The target is the DUF2625 domain-containing protein from Eubacteriales, and the sequence shown may be one domain of it.

Target: MWQQLLELFEKADRPIKISEGDYTRGVYEINEIGASPESVLGAVIVNSCGIVFDNWVFVIGQSSGNYGILNFSEKMNYDSNGLLVVATDIVGGVFALNMGRFAEDQGMVWYFAPDTLEWESLEMKYSGFIAWLTQGDLSGYYSSMKWTDWRKDAESVSFGEGILIYPYLWAKECNIETASKTVVPLSEILRKNDDFSKKFGY

Starting binder, a nanobody: EVQLVESGGGLVQAGGSLRLSCAASGSDFSIPELRWYRQAPGKQRELVASIEMDGDTDYVDSVKGRFTISRDNAENTLYLQMNSLKPEDTAVYYCWDSVRYSPGGDYWGQGTQVTVSS

Backbone model:
Amino acid sequence: MWQQLLELFEKADRPIKISEGDYTRGVYEINEIGASPESVLGAVIVNSCGIVFDNWVFVIGQSSGNYGILNFSEKMNYDSNGLLVVATDIVGGVFALNMGRFAEDQGMVWYFAPDTLEWESLEMKYSGFIAWLTQGDLSGYYSSMKWTDWRKDAESVSFGEGILIYPYLWAKECNIETASKTVVPLSEILRKNDDFSKKFGY
Amino acid sequence: EVQLVESGGGLVQAGGSLRLSCAASGSDFSIPELRWYRQAPGKQRELVASIEMDGDTDYVDSVKGRFTISRDNAENTLYLQMNSLKPEDTAVYYCWDSVRYSPGGDYWGQGTQVTVSS
């Protein structure tokens, strides 16, 4: 599986950055989540501490430093009940496998959108999600959340960080081109969005 | 310009069989996830079957044991073998791939009509 994924990544039209994993740790962690080593999810966790797609989407691998597939909820102080968080994006979006949190699309990837403060189904399994990150239309999907020269800002962001947009993406007064952009710990963005989601009844 | 081309549909009596094909013109079909969907008149498009890169398959309950999804990476082709066809299988059948799919976007081809007469 991992070699097939590497071949897919070679065809990509965008940068893909892989942090090498420890095999023994990866095997332990896939067993804890019940993932097959032949699956795409299993291969990503066994072989990596994370994969960054287009400097924008941070796919979670095995535990390393701040967080991994087993400890995301603890490290980010994030309520992942009924979810397996598998990726985040640079502006505080969260991608998770539906493990019972939502009635529809069980086992598919759902996205928490920081501009709406709502969850939506992507109607993709994990393998489809990785393929979409590699060669899909990310520019179209993220068109309202990207700004001129966003690539330059994104290059300075490390795993476990994000760009805090102010005024917030969900606010009517937000203009993405003029809004302030500050690199902060990812947990700060996630906490603010969770707090606002609860305030607004989302 | 990449297009998904479905073929193999037609008119068949109940209990009959059809084999649907899907080819991506000018592209590589080694995409991790491939699917068949169908849409009956006046109904929403529904998932029929999926196949992963590792060969893992999934089916909607109404077709389990009757339909078989498969892929041929050498020919860049996705297949749906449909056996023991029922009138309720009547629909336009569409193929889907995870790379050209855009969440919320319109990505579908023309499809291939399957009509099952009693």

Every verdict on binding below rests on a predicted score for the interface, and the structures are models too; nothing here was measured. Residues are numbered sequentially along each chain as shown.

## Mutant 1: P32R and S98D

This mutant paired P32R in CDR1 with S98D in CDR3, and the double substitution is expected to reduce affinity relative to the starting design. In that design, binder P32 rested against target L8, S127 and A131, while binder S98 sat against target G128. Neither new side chain could be placed reliably in the model. A plausible reading is that charged groups suit these small, largely uncharged surroundings poorly, but the pair cannot show which substitution did the harm. The starting design remained the best design so far.

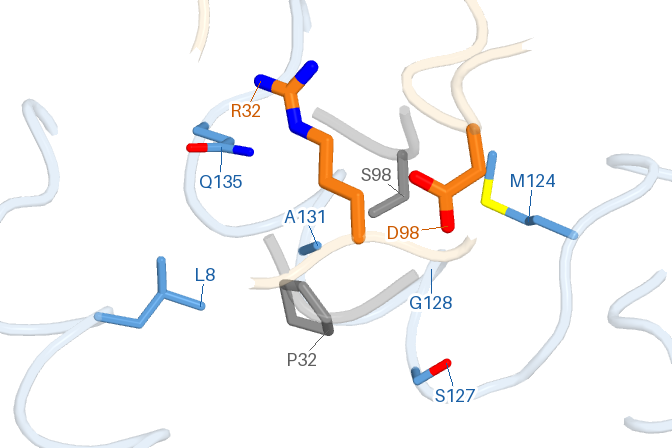
P32R and S98D near target residues L8, S127, G128 and A131, with the old side chains in gray, the new ones in orange and the target's residues in blue. The close-ups each come from a single predicted structure, whose polar contacts are dashed; the text follows the consensus of the predictions, so the two can differ.

## Mutant 2: S98T and P103Q

Here S98T and P103Q, both in CDR3, were introduced together into the starting design. The mutant underperformed it in silico. Binder S98 had again been touching target G128, and binder P103 had lain in a mostly greasy patch formed by target L122, M124, W132 and Y141. The positions of T98 and Q103 were both uncertain. Glutamine's polar side chain may be a poor match for the patch that proline had covered, though the effect of S98T is not separated from it. The starting design was kept.

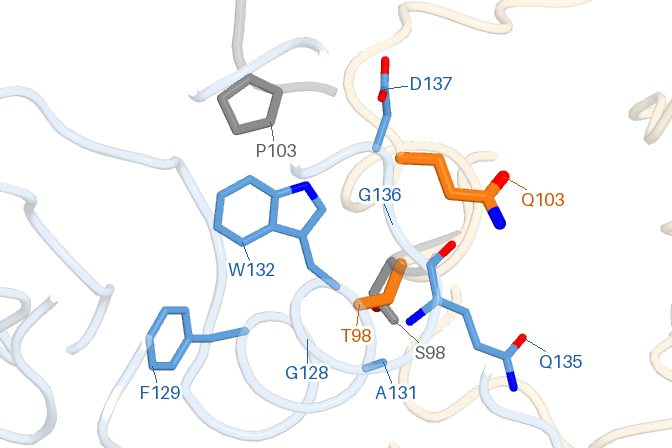
S98T and P103Q laid onto the earlier design's pose, near target residues G128, A131, W132 and Q135.

## Mutant 3: E33Y and Y101Q

This mutant carried E33Y in CDR1 and Y101Q in CDR3. It scored below the starting design. Binder E33 had used its side chain to hydrogen-bond to the backbone of target K125 and had also lain against that lysine. Binder Y101 had hydrogen-bonded to the backbone of target L122 and covered target M124. No dependable contacts could be assigned to either replacement. One likely factor is that tyrosine lacks the negative charge that glutamate offers a lysine, but Y101Q may have contributed just as much. The starting design stayed in place.

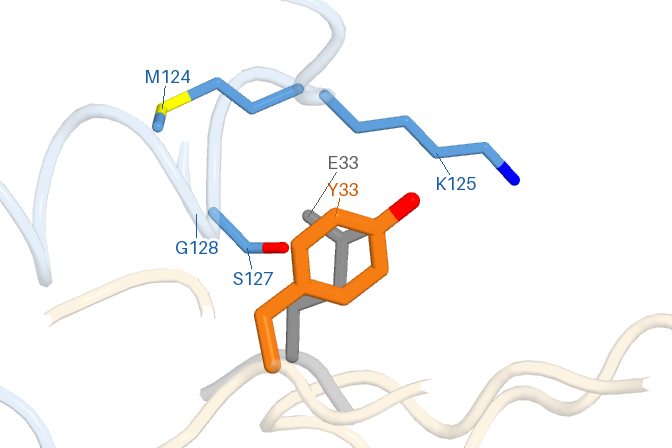
E33Y near target residues M124, K125, S127 and G128.

## Mutant 4: D54A

The single substitution D54A, in CDR2, is predicted to be tolerated: the mutant scored about level with the starting design. Binder D54 had made only slight contact with target M1, E38 and S39, and A54 had no well-defined contacts in the model. The simplest inference is that a side chain contributing so little could be trimmed at little cost. With no gain to carry forward, the starting design remained the best design so far.

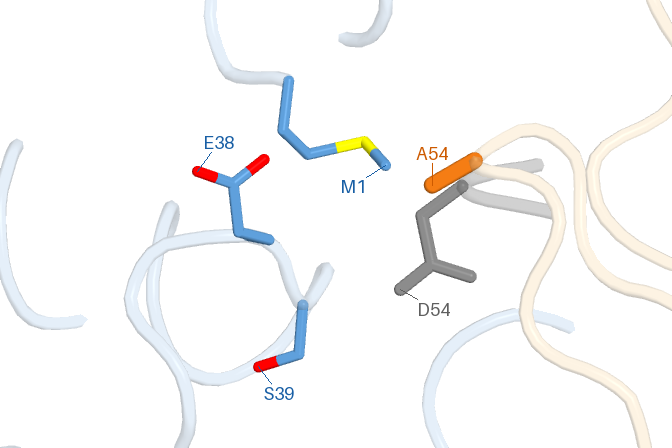
D54A near target residues M1, E38 and S39.

## Mutant 5: I31F

I31F, a single substitution in CDR1, is predicted to be strongly advantageous, and the mutant scored far above the starting design. Binder I31 had only grazed target A131. F31 lay against target L5, L8, I130 and A131, a distinctly hydrophobic group. The larger aromatic ring probably covers more of this greasy surface than isoleucine did. The gain came despite a local loss, since neighboring binder P32 gave up its contacts with target L8, S127 and A131. I31F was carried forward in the new best design so far.

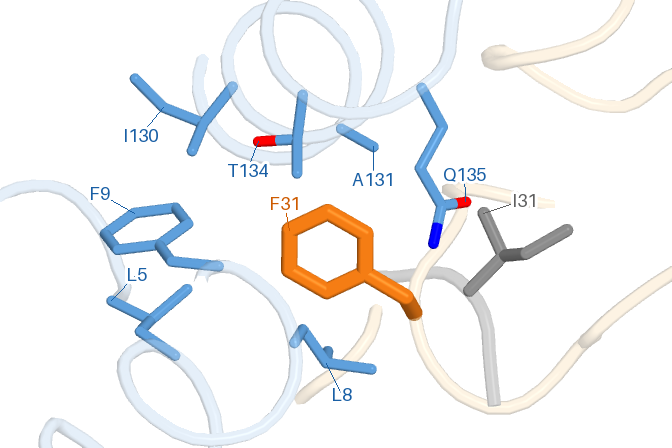
I31F near target residues L5, L8, I130 and A131.

## Mutant 6: S98Q

S98Q was made alone, in CDR3 of the design carrying F31. The modelled interface deteriorated sharply. Binder S98 was still seated against target G128, whereas Q98 had no trustworthy placement there. Glutamine is longer than serine and keeps a polar end, so it may have been hard to accommodate beside the glycine. Because nothing else changed, this loss belongs to position 98 itself. The design with F31 and S98 was retained.

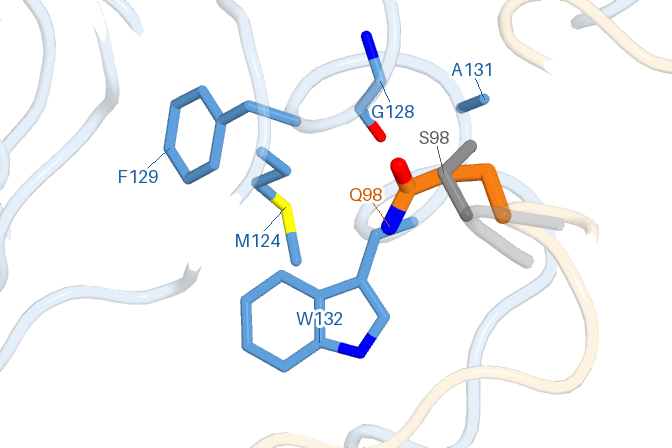
S98Q near target residues M124, G128, A131 and W132.

## Mutant 7: V99M

The next substitution, V99M, fell one position further along CDR3. It is expected to reduce affinity compared with the best design so far. Binder V99 had touched target A131 and Q135, and M99 touched the same two residues. The listed contacts therefore do not explain the result. Methionine is longer and more flexible than valine, which might carry a cost, but that remains a guess. V99 was kept.

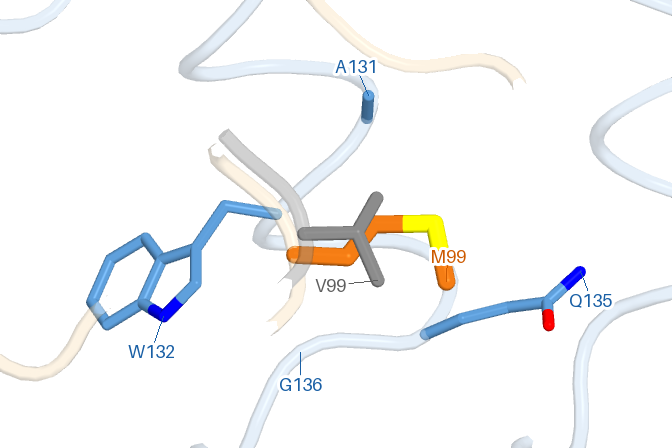
V99M near target residues A131, W132, Q135 and G136.

## Mutant 8: M53T and S98P

This mutant joined M53T in CDR2 to S98P in CDR3. It outperformed the best design so far in silico. Binder M53 had contacted target M1 and L5; the smaller T53 kept only M1. At position 98, serine had met target G128, while P98 met both G128 and M124. Proline's nonpolar ring may suit this spot beside the methionine.

The surroundings shifted as well. Binder F31 gained target V40 and S127, and binder P32 regained A131. Against that, binder E33 lost its hydrogen bond to the backbone of target K125, and binder E52 lost its salt bridge and packing with the same lysine. The net prediction was favorable, but the two substitutions were not tested apart. Both were carried forward.

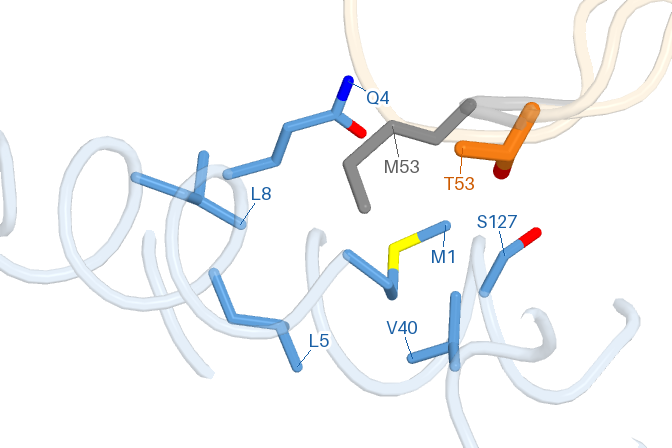
M53T near target residues M1, Q4, L5 and L8.

## Mutant 9: W96Y

W96Y exchanged one aromatic residue for another in CDR3. The mutant scored above the best design so far. Binder W96 had lain against target M124, whereas the side chain of Y96 hydrogen-bonded to the backbone of target E123. Tyrosine's hydroxyl, which tryptophan lacks, offers a reasonable explanation.

Other contacts moved in both directions. The backbone of binder D28 gained a hydrogen bond to target Q135, F31 reached target Q4, and Y101 reached target L122. Meanwhile Y101 lost a hydrogen bond to target E123, and P103 lost target L122 and W132. Y96 joined the best design so far.

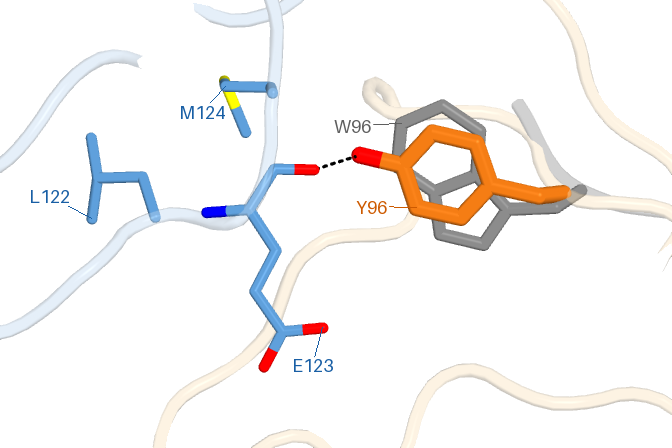
W96Y near target residues L122, E123 and M124.

## Mutant 10: Y96P

Position 96 in CDR3 was changed again, this time by the single substitution Y96P. This is predicted to be severely damaging. The tyrosine side chain had been hydrogen-bonding to the backbone of target E123, and the model gave no reliable location for its replacement. Proline's side chain has no polar group with which to form such a bond, which probably accounts for part of the loss. Y96 was retained.

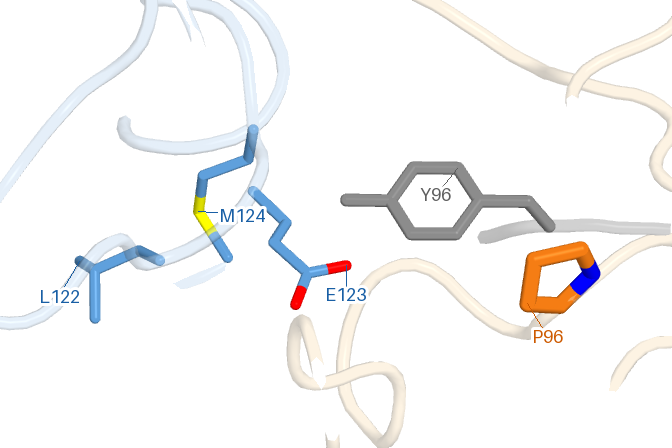
Y96P laid onto the earlier design's pose, near target residues L122, E123 and M124.

## Mutant 11: Y101L and D106S

Two CDR3 substitutions, Y101L and D106S, were made together. The modelled interface improved over the best design so far. Binder Y101 had covered target L122, M124, W132 and Y141. L101 kept all of these except L122, and its backbone gained a hydrogen bond to target W132. Leucine is fully hydrophobic, so it plausibly suits this largely nonpolar patch.

Neither D106 nor S106 had a steady contact with the target. Nearby, however, the side chain of binder Y107 gained a hydrogen bond to the backbone of target L122, and Y107 also came to rest against target E123. The benefit cannot be divided between the two substitutions, and both were carried forward.

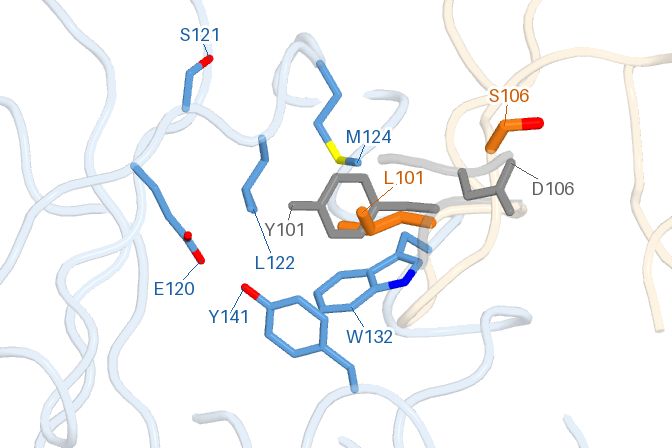
Y101L and D106S near target residues L122, M124, W132 and Y141.

## Mutant 12: Y96R and L101R

This mutant placed arginine at two CDR3 positions through Y96R and L101R. It scored far below the best design so far. Binder Y96 had supplied the hydrogen bond to the backbone of target E123, and binder L101 had lain against target M124, W132 and Y141. Neither arginine could be positioned with any certainty. Putting a charged side chain where leucine met a mostly hydrophobic patch is a likely problem, although the share owed to Y96R is unknown. Y96 and L101 both stayed.

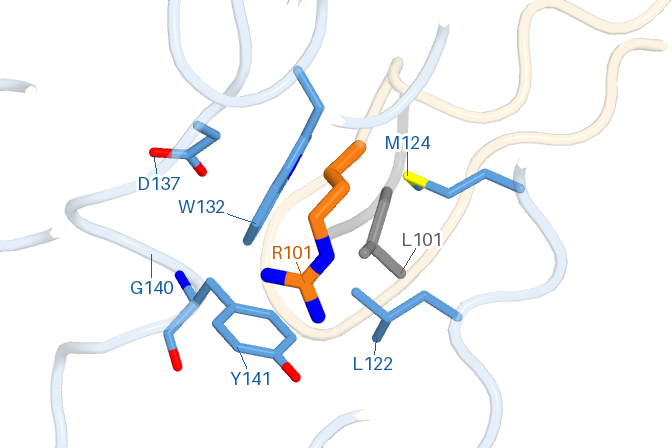
L101R laid onto the earlier design's pose, near target residues M124, W132, G140 and Y141.

## Mutant 13: E33R

E33R reversed the charge of a single CDR1 residue. The substitution is expected to reduce affinity greatly. In the best design so far, binder E33 formed a salt bridge with target K125 and lay against it, while its backbone hydrogen-bonded to target S127. The contacts of R33 could not be resolved. Arginine and lysine are both positively charged, so repulsion in place of attraction is the natural inference. E33 was kept.

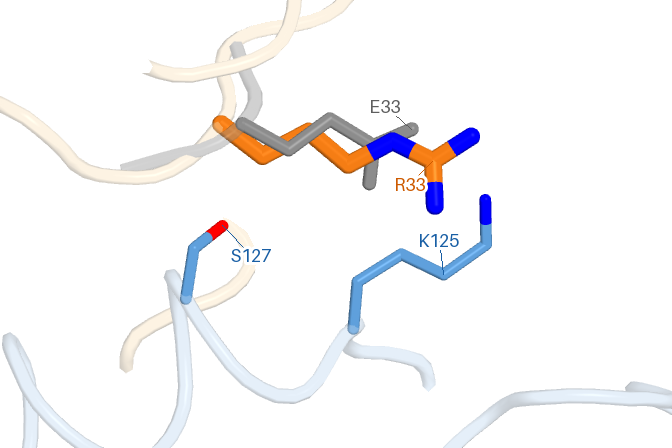
E33R laid onto the earlier design's pose, near target residues K125 and S127.

## Mutant 14: D28E and P32D

D28E and P32D were introduced together in CDR1. The mutant underperformed the best design so far by a wide margin. Binder D28 had formed a salt bridge with target K11, touched target L8 and used its backbone to hydrogen-bond to target Q135. Binder P32 had rested on target A131. Both replacements lacked a settled position. D28E preserves the negative charge, so loss of charge cannot be the explanation there; placing a charged aspartate near the alanine may have hurt, but the pair leaves this open. D28 and P32 remained.

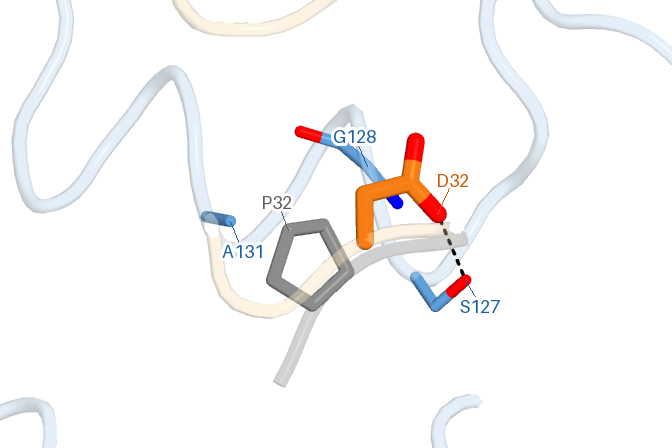
P32D near target residues S127, G128 and A131.

## Mutant 15: E33S and E52H

This mutant combined E33S in CDR1 with E52H in CDR2. The modelled interface deteriorated severely relative to the best design so far. Binder E33 had held target K125 through a salt bridge and packing, with its backbone bonded to target S127; binder E52 had also hydrogen-bonded to S127. No firm contacts could be assigned to S33 or H52. Serine cannot supply the negative charge that paired with lysine, a probable contributor, though the effect of E52H is not isolated. Both glutamates were retained.

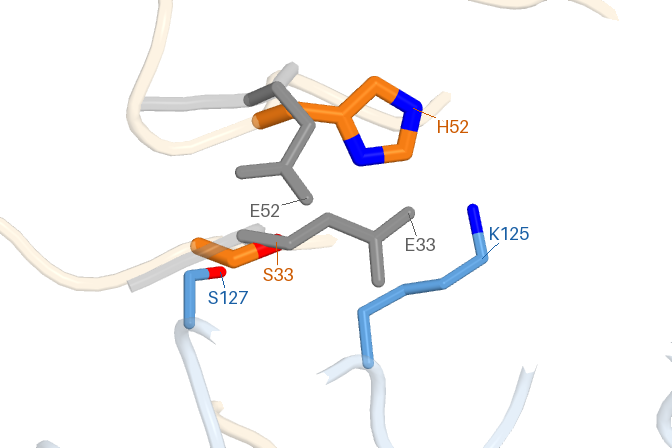
E33S and E52H laid onto the earlier design's pose, near target residues K125 and S127.

## The best design overall

The best design overall was the one reached with Y101L and D106S, which also carried I31F, M53T, S98P and W96Y. It is predicted to be far better than the starting design.

Final binder: EVQLVESGGGLVQAGGSLRLSCAASGSDFSFPELRWYRQAPGKQRELVASIETDGDTDYVDSVKGRFTISRDNAENTLYLQMNSLKPEDTAVYYCYDPVRLSPGGSYWGQGTQVTVSS

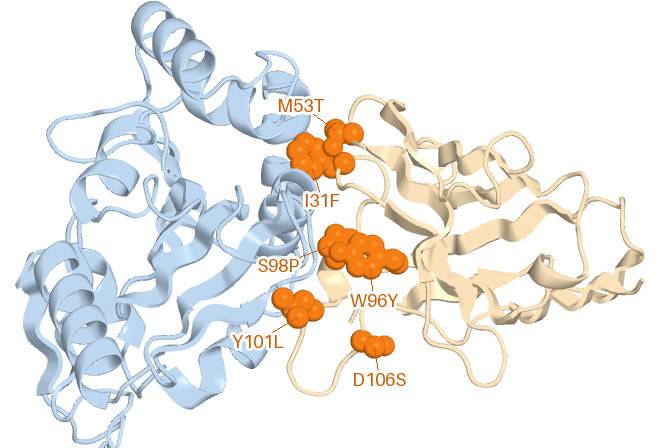
The whole final complex, with the target in pale blue, the binder in pale orange and the side chains that differ from the start as orange spheres.

## What this target wants from a binder

The predictions favor a large aromatic side chain at binder position 31, where phenylalanine covers a greasy surface that includes target L5, L8, V40 and I130. This is the clearest lesson, because I31F was tested alone and brought a large predicted gain.

Next to it, position 33 favors glutamate facing target K125. Arginine alone was strongly unfavorable; tyrosine and serine also fared badly, but only alongside other substitutions. Keeping D28 opposite target K11 and E52 beside target S127 is sensible, though neither was tested alone. At position 32, proline is the safer choice, since both charged replacements appeared in losing pairs.

In CDR3, position 96 favors tyrosine, which can hydrogen-bond to the backbone of target E123. Tryptophan scored lower and proline far lower. Position 98 appears to favor compact, nonpolar proline beside target M124 and G128, although its gain arrived with M53T; glutamine there is best avoided. Valine is preferred to methionine at position 99, for reasons the contacts do not reveal.

Position 101 seems to want a hydrophobic side chain against target M124, W132 and Y141. Leucine did well together with D106S, while glutamine and arginine each failed in company. Proline at position 103 also merits keeping, with the same caution. By contrast, position 54 contributes little and appears free to vary, at least to alanine.

Overall, the predictions favor hydrophobic cover for the greasy patches, negative charge opposite the lysines and a tyrosine hydroxyl near E123. They warn against positive charge facing K125 and, less certainly, against charged side chains in the nonpolar patches.